# Reshaping a nanobody's interface with a transglutaminase-like peptidase

The starting design is a 120-residue nanobody that sets all three of its binding loops (CDRs) against a transglutaminase-like cysteine peptidase from Hyphomicrobiales. All structures and binding effects described here come from prediction, not measurement.

Target: MKSTLYIGGVFMLAMVWLTGPALGFSRNMQTLGGTSQPIGHYNFCKLYPSECNYRTPDSAPMKLNKAAWNRMVSINAKVNRDIIPMTDQDVFGVEEFWAYPKAVGDCEDYVLLKQKLLMQMGFRASDLLITIVRQTDGSGHAVLTVRTDHGDFILDNMHDEVLLWSQTDYTFLKRQSSVNTGRWTKLQDSRATFVGSIRK

Starting binder: EVQLVESGGGLVQPGGSLRLSCAASGFILFAFNVAWFRQAPGKEREFVAESGPFEILGYGASVVGRFTMSRDDSKNTVYLQMNSLRAEDTAVYYCAARASSRSSGPYDYWGQGTLVTVSS

Predicted complex (target, then binder):
């Protein structure tokens, strides 16, 4: 470990009375109402109807504990390690084909597998929400949102770190409904309005 | 703006106590391991304590039994309770954070430090 500090901040007496806003971002994403289902998910639901007709009355996020946190972290790392990244075009001849991968897949396939494995470990479908985001280069990307009482955390095939949604560089567009796995909801991401963001 | 800000340092007599705070702004500390380090003049930076989201991960041998770390995620803050202070505890104390999914490696965020002086 290299120290980047010479002697330390002896001259740093930042006795700043921080009366500003606590965090500047919500821990959980705000939803704006129903929106269109991605075509790849529509086709997935035709192959696996039971994955897409589950309804849940419970709107409260899961209560996060150490075991659940460790499972989120380990499943994210395991699936990221075990599946070789490829586009749907490379695997199935179509860009937006959603399927459970065996050994090769793209971002949507990682998300579907993570969702399935975590549900097998006792996570609720209402807390495991497939989410569509836009990357900084303007391209689309899929991640898994884990909805918790400590915030909405992101499981991402491109990063082993499990971060709060607002700590990622993505723009959040839409996700599965927490009350109906076959429906989708639009997301508010106010960060884009502050920086004159690229069109989404 | 992502920042860690330490506070609570000052002058204290040997045998006394201080409580340091490390408050985060611009990000939520919950998913991070947070550590305290200290550096006395002319010495290398020394590990003091580290906390994960759900548990204390460890203490440095020179402080175990005297210092206690805690977290209050609702306030986005971690604390270091320092008891039975000794002259050799005099140092600038820093907090640092790294994602808890990384069990080792560098810390991504560092505070500017707060001075603790233990003298009669």
């Amino acid at each position: 470990m290299k120290s980047t500090l010479y002697i330390g901040g002896v001259f740093m007496l930042a006795m700043v009375w921080l009366t500003g806003p606590a965090l500047g971002f919500s821990r959980n994403m705000q939803t704006l109402g129903g929106t269109s289902q991605p075509i790849g998910h529509y086709n997935f639901c035709k192959l696996y109807p039971s994955e897409c007709n589950y309804r849940t009355p419970d709107s409260a996020p899961m209560k996060l504990n150490k075991a659940a946190w460790n499972r989120m972290v380990s499943i994210n790392a395991k699936v990221n390690r075990d599946i070789i990244p490829m586009t749907d075009q490379d695997v199935f001849g179509v860009e937006e084909f959603w399927a459970y991968p065996k050994a090769v897949g793209d971002c949507e396939d990682y998300v579907l597998l993570k969702q399935k494995l975590l549900m097998q470990m006792g996570f609720r479908a209402s807390d495991l929400l497939i989410t569509i985001v836009r990357q900084t280069d303007g391209s689309g990307h899929a991640v898994l949102t884990v909805r918790t009482d400590h915030g909405d955390f992101i499981l991402d095939n491109m990063h082993d770190e499990v971060l709060l949604w607002s700590q990622t560089d993505y723009t959040f567009l839409k996700r599965q409904s927490s009350v109906n796995t076959g429906r989708w909801t639009k997301l508010q991401d106010s960060r884009a309005t502050f920086v004159g963001s690229i069109r989404k | 703006e992502v920042q860690l800000v330490e506070s609570g340092g000052g002058l204290v007599q040997p045998g006394g106590s201080l409580r340091l705070s490390c408050a985060a702004s611009g990000f939520i500390l919950f998913a991070f391991n947070v550590a305290w380090f200290r550096q006395a003049p002319g010495k290398e930076r020394e590990f003091v304590a580290e906390s994960g989201p759900f548990e204390i991960l460890g203490y440095g041998a020179s402080v175990v039994g005297r210092f206690t770390m805690s977290r209050d995620d609702s306030k986005n803050t971690v604390y270091l309770q320092m008891n039975s202070l000794r002259a050799e505890d005099t140092a600038v104390y820093y907090c640092a954070a790294r994602a808890s999914s990384r069990s080792s490696g560098p810390y991504d965020y560092w505070g500017q430090g707060t001075l603790v002086t233990v003298s009669s």

Numbering is sequential along each chain, not by an antibody scheme. In CDR1, Phe30 rests on a largely hydrophobic patch formed by target Leu64, Trp69, His150 and Phe153. In CDR2, Phe54 lies along target Leu64, Asn65, Lys66 and Trp69, at the start of a helix. CDR3 reaches target Trp69, Val73 and Glu161.

## The Trp69 helix and the neighbouring patch

The first step pairs Phe54Gln with Ala99Arg on the binder, and predicted affinity falls far below that of the start. The variant cannot be placed reliably on the target. Losing the aromatic ring beside target Trp69 may be responsible, as may crowding where the small alanine met target Glu161.

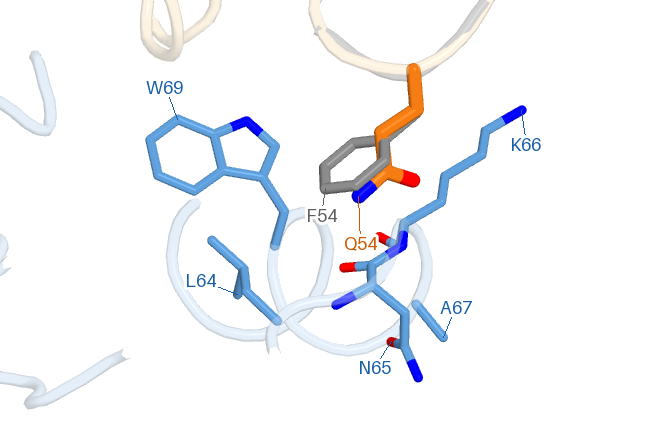
Phe54Gln overlaid on the earlier pose, with the old side chain gray, the new one orange, and target Leu64, Asn65, Lys66, Ala67 and Trp69 blue. The close-ups each come from a single predicted structure, whose polar contacts are dashed; the text goes by what most predictions agree on, which may be fewer bonds.

Next to the running best, still the starting design, the Phe30Thr variant is predicted to bind worse. Its position is uncertain, but a short, polar threonine probably cannot cover the patch from target Leu64 to Phe153 as phenylalanine does.

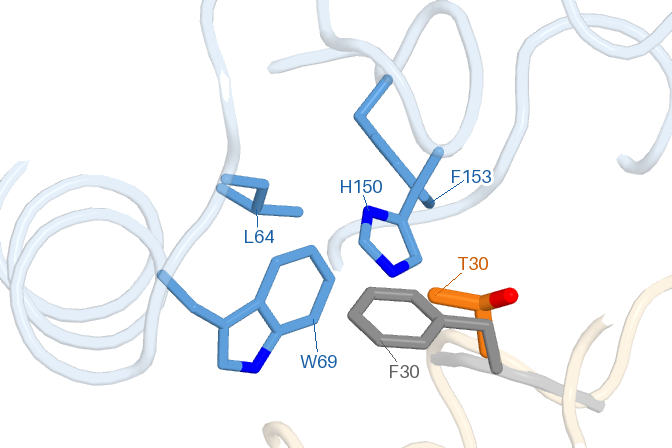
Phe30Thr overlaid on the earlier pose, among target Leu64, Trp69, His150 and Phe153.

## The Arg27 and Leu164 surface

Following Ile28Tyr, the binder is expected to bind more strongly. Like isoleucine, tyrosine touches target Leu164 and makes a backbone hydrogen bond to Gln167. It gives up target Leu23 for Arg27, which it both leans on and hydrogen-bonds to. A broad ring with a polar tip seems to suit this mixed surface, and Tyr28 is carried forward.

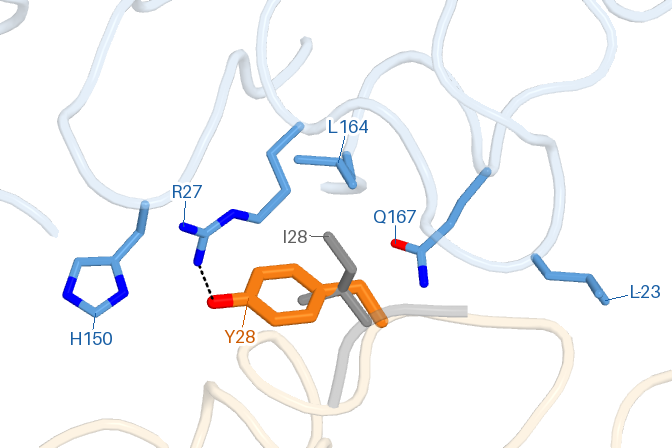
Ile28Tyr with target Leu23, Arg27, His150, Leu164 and Gln167.

## The helix face and the Gln167 edge

Phe27Val with Phe54Gln sharply lowers predicted affinity relative to the running best. The rings that met target Gln167 and the Trp69 helix are both gone, and no dependable pose emerges. Phe54Gln recurs in a large loss, though again with a partner.

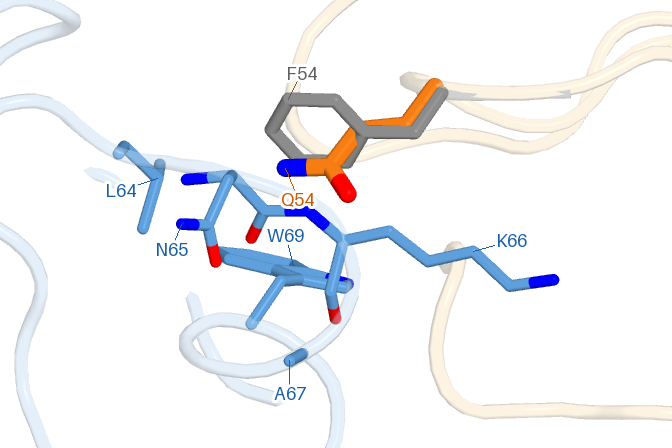
Phe54Gln superimposed on the earlier pose, near target Leu64, Asn65, Lys66 and Trp69.

Beside the running best, the variant with Phe54Asn and Ser100Ala is predicted to bind far worse. Its placement is unresolved, but target Trp69 stands to lose both the binder's neighbouring ring and its hydrogen bond from Ser100. The repeated losses suggest that a polar amide is a poor stand-in for Phe54.

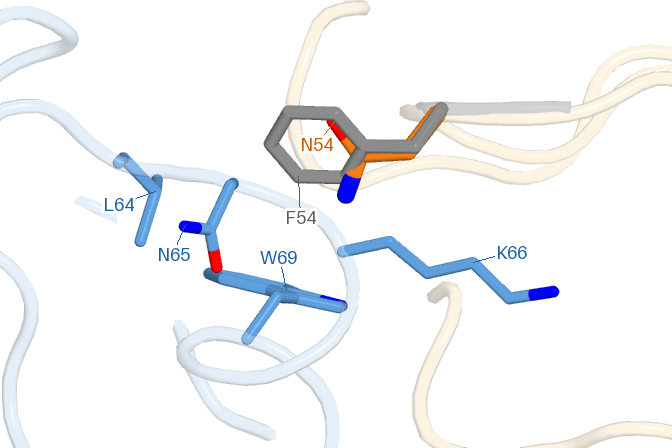
Phe54Asn overlaid on the earlier pose, with target Leu64, Asn65, Lys66 and Trp69.

After Pro53Trp and Ser101Ala, modelled binding is much weaker. Pro53 only grazes target Trp69, and Ser101 rests against target Val73. With no trustworthy structure for the variant, contacts cannot explain the loss, although replacing a rigid proline with bulky tryptophan could distort CDR2.

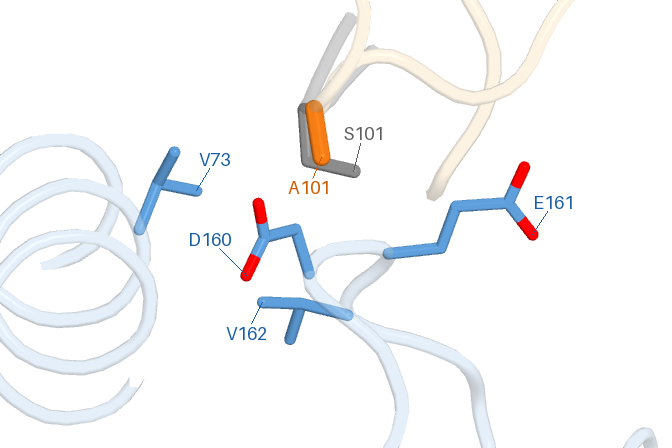
Ser101Ala overlaid on the earlier pose, near target Val73, Asp160, Glu161 and Val162.

## The acidic stretch at Asp160 and Glu161

Ala99His with Ser101His raises predicted affinity above the running best. His99 keeps alanine's contact with target Glu161 and extends to Val162, hydrogen-bonding to its backbone. His101 lies against target Asp160 and Glu161, whereas serine met Val73. Histidine offers both a flat face and hydrogen-bonding nitrogens, a plausible match for an acidic surface with accessible backbone.

Elsewhere, binder Tyr28 gains target Phe153 and loses its backbone bond to Gln167. Both histidines are kept, their separate contributions unknown.

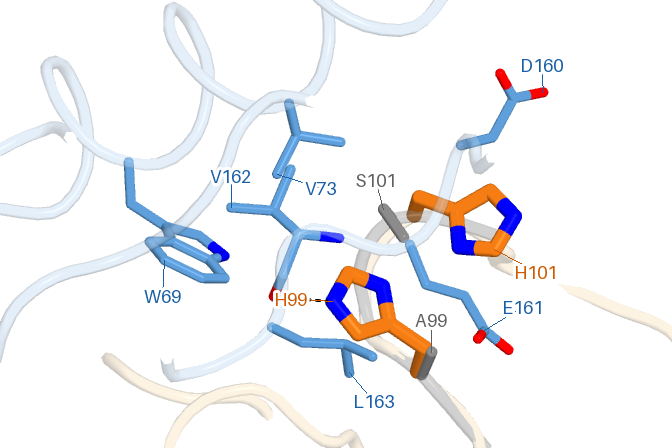
Ala99His and Ser101His with target Val73, Asp160, Glu161 and Val162.

## CDR1 and the Phe153 patch

Against this new running best, the variant with Gly26Ala and Phe30Val is predicted to bind worse. Alanine brushes target Ala22 and Gln167, where glycine had no stable contact. Valine retains target His150 and Phe153 but loses Leu64 and Trp69, and the binder shifts. As with threonine, a short, beta-branched residue seems unable to span the patch.

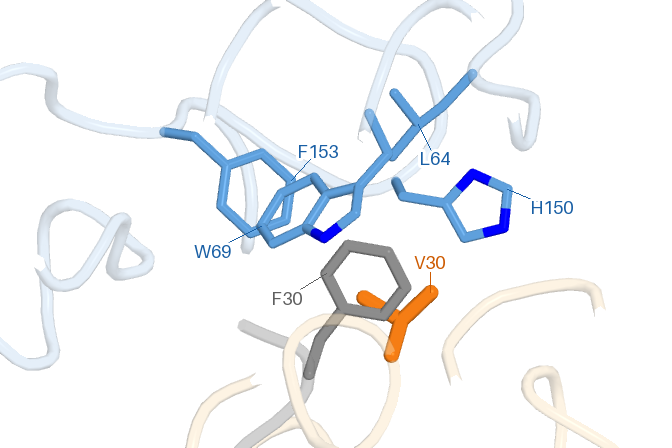
Phe30Val among target Leu64, Trp69, His150 and Phe153.

Following Ala31Pro and Glu55Gln, computed binding is stronger. Proline adds target Phe153 to alanine's contact with Trp69, and its nonpolar ring may also steady the loop. Gln55 stays against target Lys66, with a hydrogen bond replacing the salt bridge, while binder Phe54 picks up target His150. Both substitutions enter the running best, and neither can claim the gain alone.

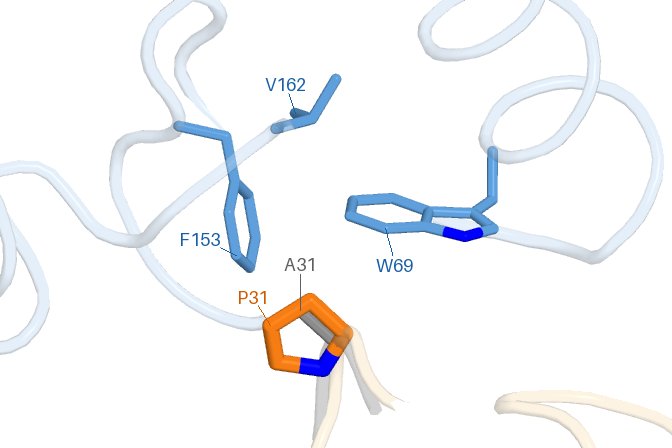
Ala31Pro beside target Trp69, Phe153 and Val162.

Phe27Ile with Phe30Leu increases predicted affinity over the running best. Phe27 by now only skims target Gln167, whereas isoleucine finds a nonpolar partner in target Ile198. Leu30 reaches the same target residues as phenylalanine, suggesting that this position needs hydrophobic reach more than aromaticity. The pair is retained, although binder Gln55 loses its hydrogen bond to target Lys66.

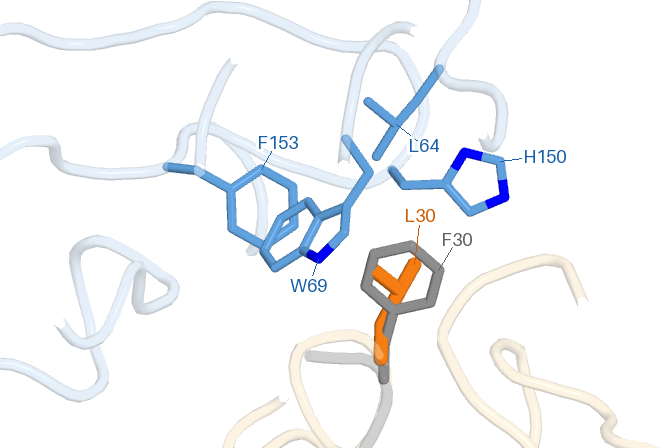
Phe30Leu with target Leu64, Trp69, His150 and Phe153.

Compared with the running best, the variant with Ile27Tyr and Pro31Ser is expected to bind far worse. Tyrosine leaves target Ile198 for Leu163 and Gln167, and serine holds target Trp69 but not Phe153. The binder moves: Leu30 parts from target Leu64 and Trp69, and Tyr28 loses a hydrogen bond it has acquired to the backbone of target His150. The disturbance appears to spread along CDR1.

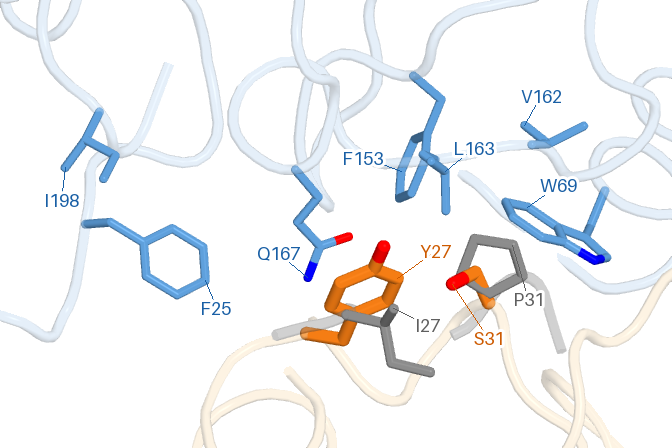
Ile27Tyr and Pro31Ser with target Trp69, Phe153, Leu163, Gln167 and Ile198.

## Around His150 and its flanks

After Tyr28Thr and His101Ser, predicted binding is much weaker. Tyr28 spreads over target Phe25, Arg27, Phe153 and Leu164 and bonds to the His150 backbone; threonine keeps only Leu164. Serine makes merely glancing contact with target Val73, Asp160 and Glu161, where histidine sat against the acidic pair. Shrinking either side chain could contribute.

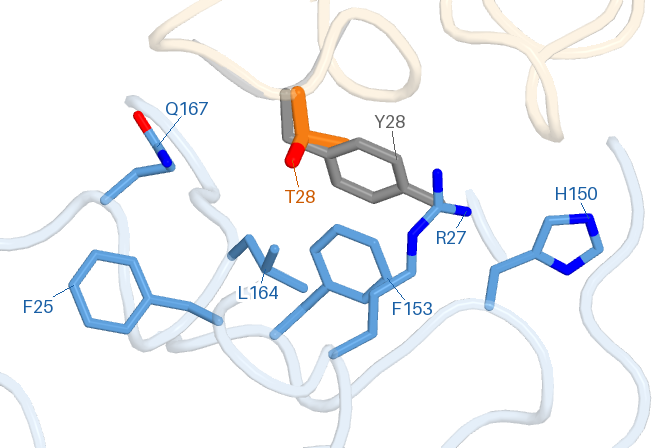
Tyr28Thr with target Phe25, Arg27, His150, Phe153 and Leu164.

Pro53Tyr alone lowers predicted affinity relative to the running best. Proline now sits against target Trp69; tyrosine meets target His150 instead, and binder Phe54 loses its own contact there. Binder Gln55 regains its hydrogen bond to target Lys66, and framework Asp73 forms a salt bridge with target Arg27. These polar gains apparently do not repay the disturbed packing.

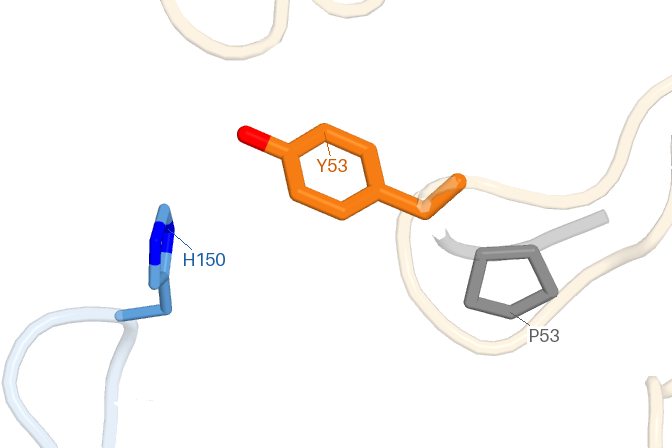
Pro53Tyr near target His150, with the old binder overlaid on the new pose.

Next to the running best, the variant with Tyr28Leu and Leu30Phe is modelled to bind worse. Both residues keep their predecessors' packing partners, but Leu28 lacks the hydrogen bond to the target's His150 backbone. That is a plausible cause, though the larger Phe30 may also matter. The loss comes even though binder Gln55 bonds to target Lys66 and binder Asp108 is no longer near the like-charged target Glu161.

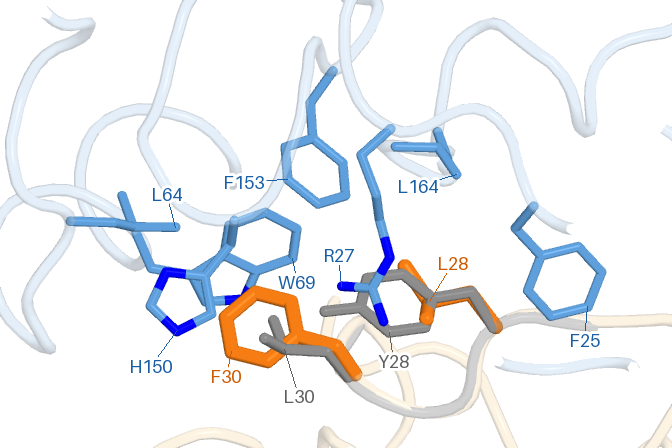
Tyr28Leu and Leu30Phe near target Arg27, Trp69, His150 and Phe153, with the old binder overlaid on the new pose.

Following Tyr28His and Phe32Tyr, the binder is predicted to bind more weakly. His28 touches target Leu164 and Gln167, giving up Phe25, Arg27, Phe153 and the His150 bond. Tyr32 only grazes target Leu163, on which phenylalanine rested. Both positions keep a ring yet seem to fit less closely, and the running best stands.

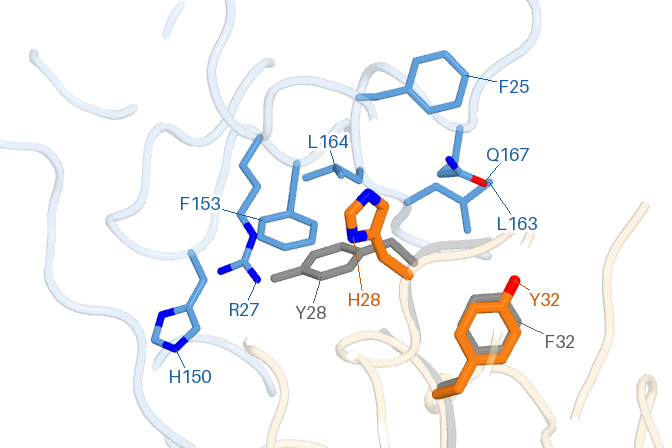
Tyr28His and Phe32Tyr with target Arg27, His150, Leu163, Leu164 and Gln167.

## The whole interface

The best design overall carries Phe27Ile, Ile28Tyr, Phe30Leu, Ala31Pro, Glu55Gln, Ala99His and Ser101His. Its interface is modelled with confidence, and it is predicted to bind far better than the start.

Final binder: EVQLVESGGGLVQPGGSLRLSCAASGIYLLPFNVAWFRQAPGKEREFVAESGPFQILGYGASVVGRFTMSRDDSKNTVYLQMNSLRAEDTAVYYCAARHSHRSSGPYDYWGQGTLVTVSS

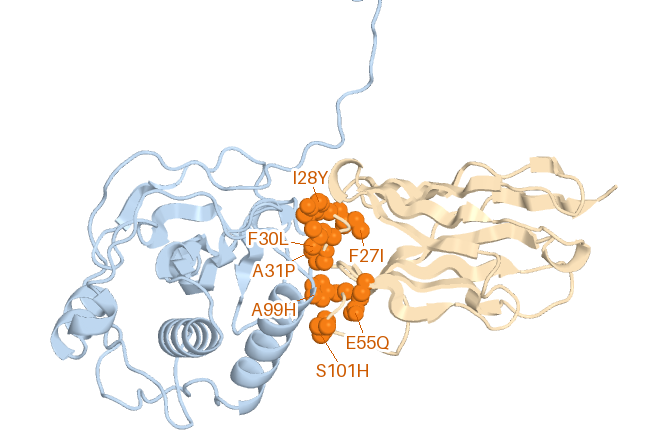
The final complex, with the target pale blue, the binder pale orange and side chains that differ from the start as orange spheres.

The predictions favor a hydrophobic centre over target Leu64, Trp69, His150 and Phe153. The binder supplies it with leucine or phenylalanine at 30, compact prolines at 31 and 53, and phenylalanine at 54. Tyrosine at 28, the only gain isolated by a single substitution, adds broad packing and a hydrogen bond.

Around that centre, they favor an aliphatic residue at 27 facing target Ile198, and histidines at 99 and 101 along target Asp160 to Val162. A salt bridge from position 55 appears dispensable.

They disfavor short, beta-branched residues at 30, bulky aromatics at 53, polar amides at 54, smaller replacements for Tyr28, and tyrosine at 27 combined with serine at 31. Most of these preferences come from paired substitutions, so they are firmest for the combinations actually tried.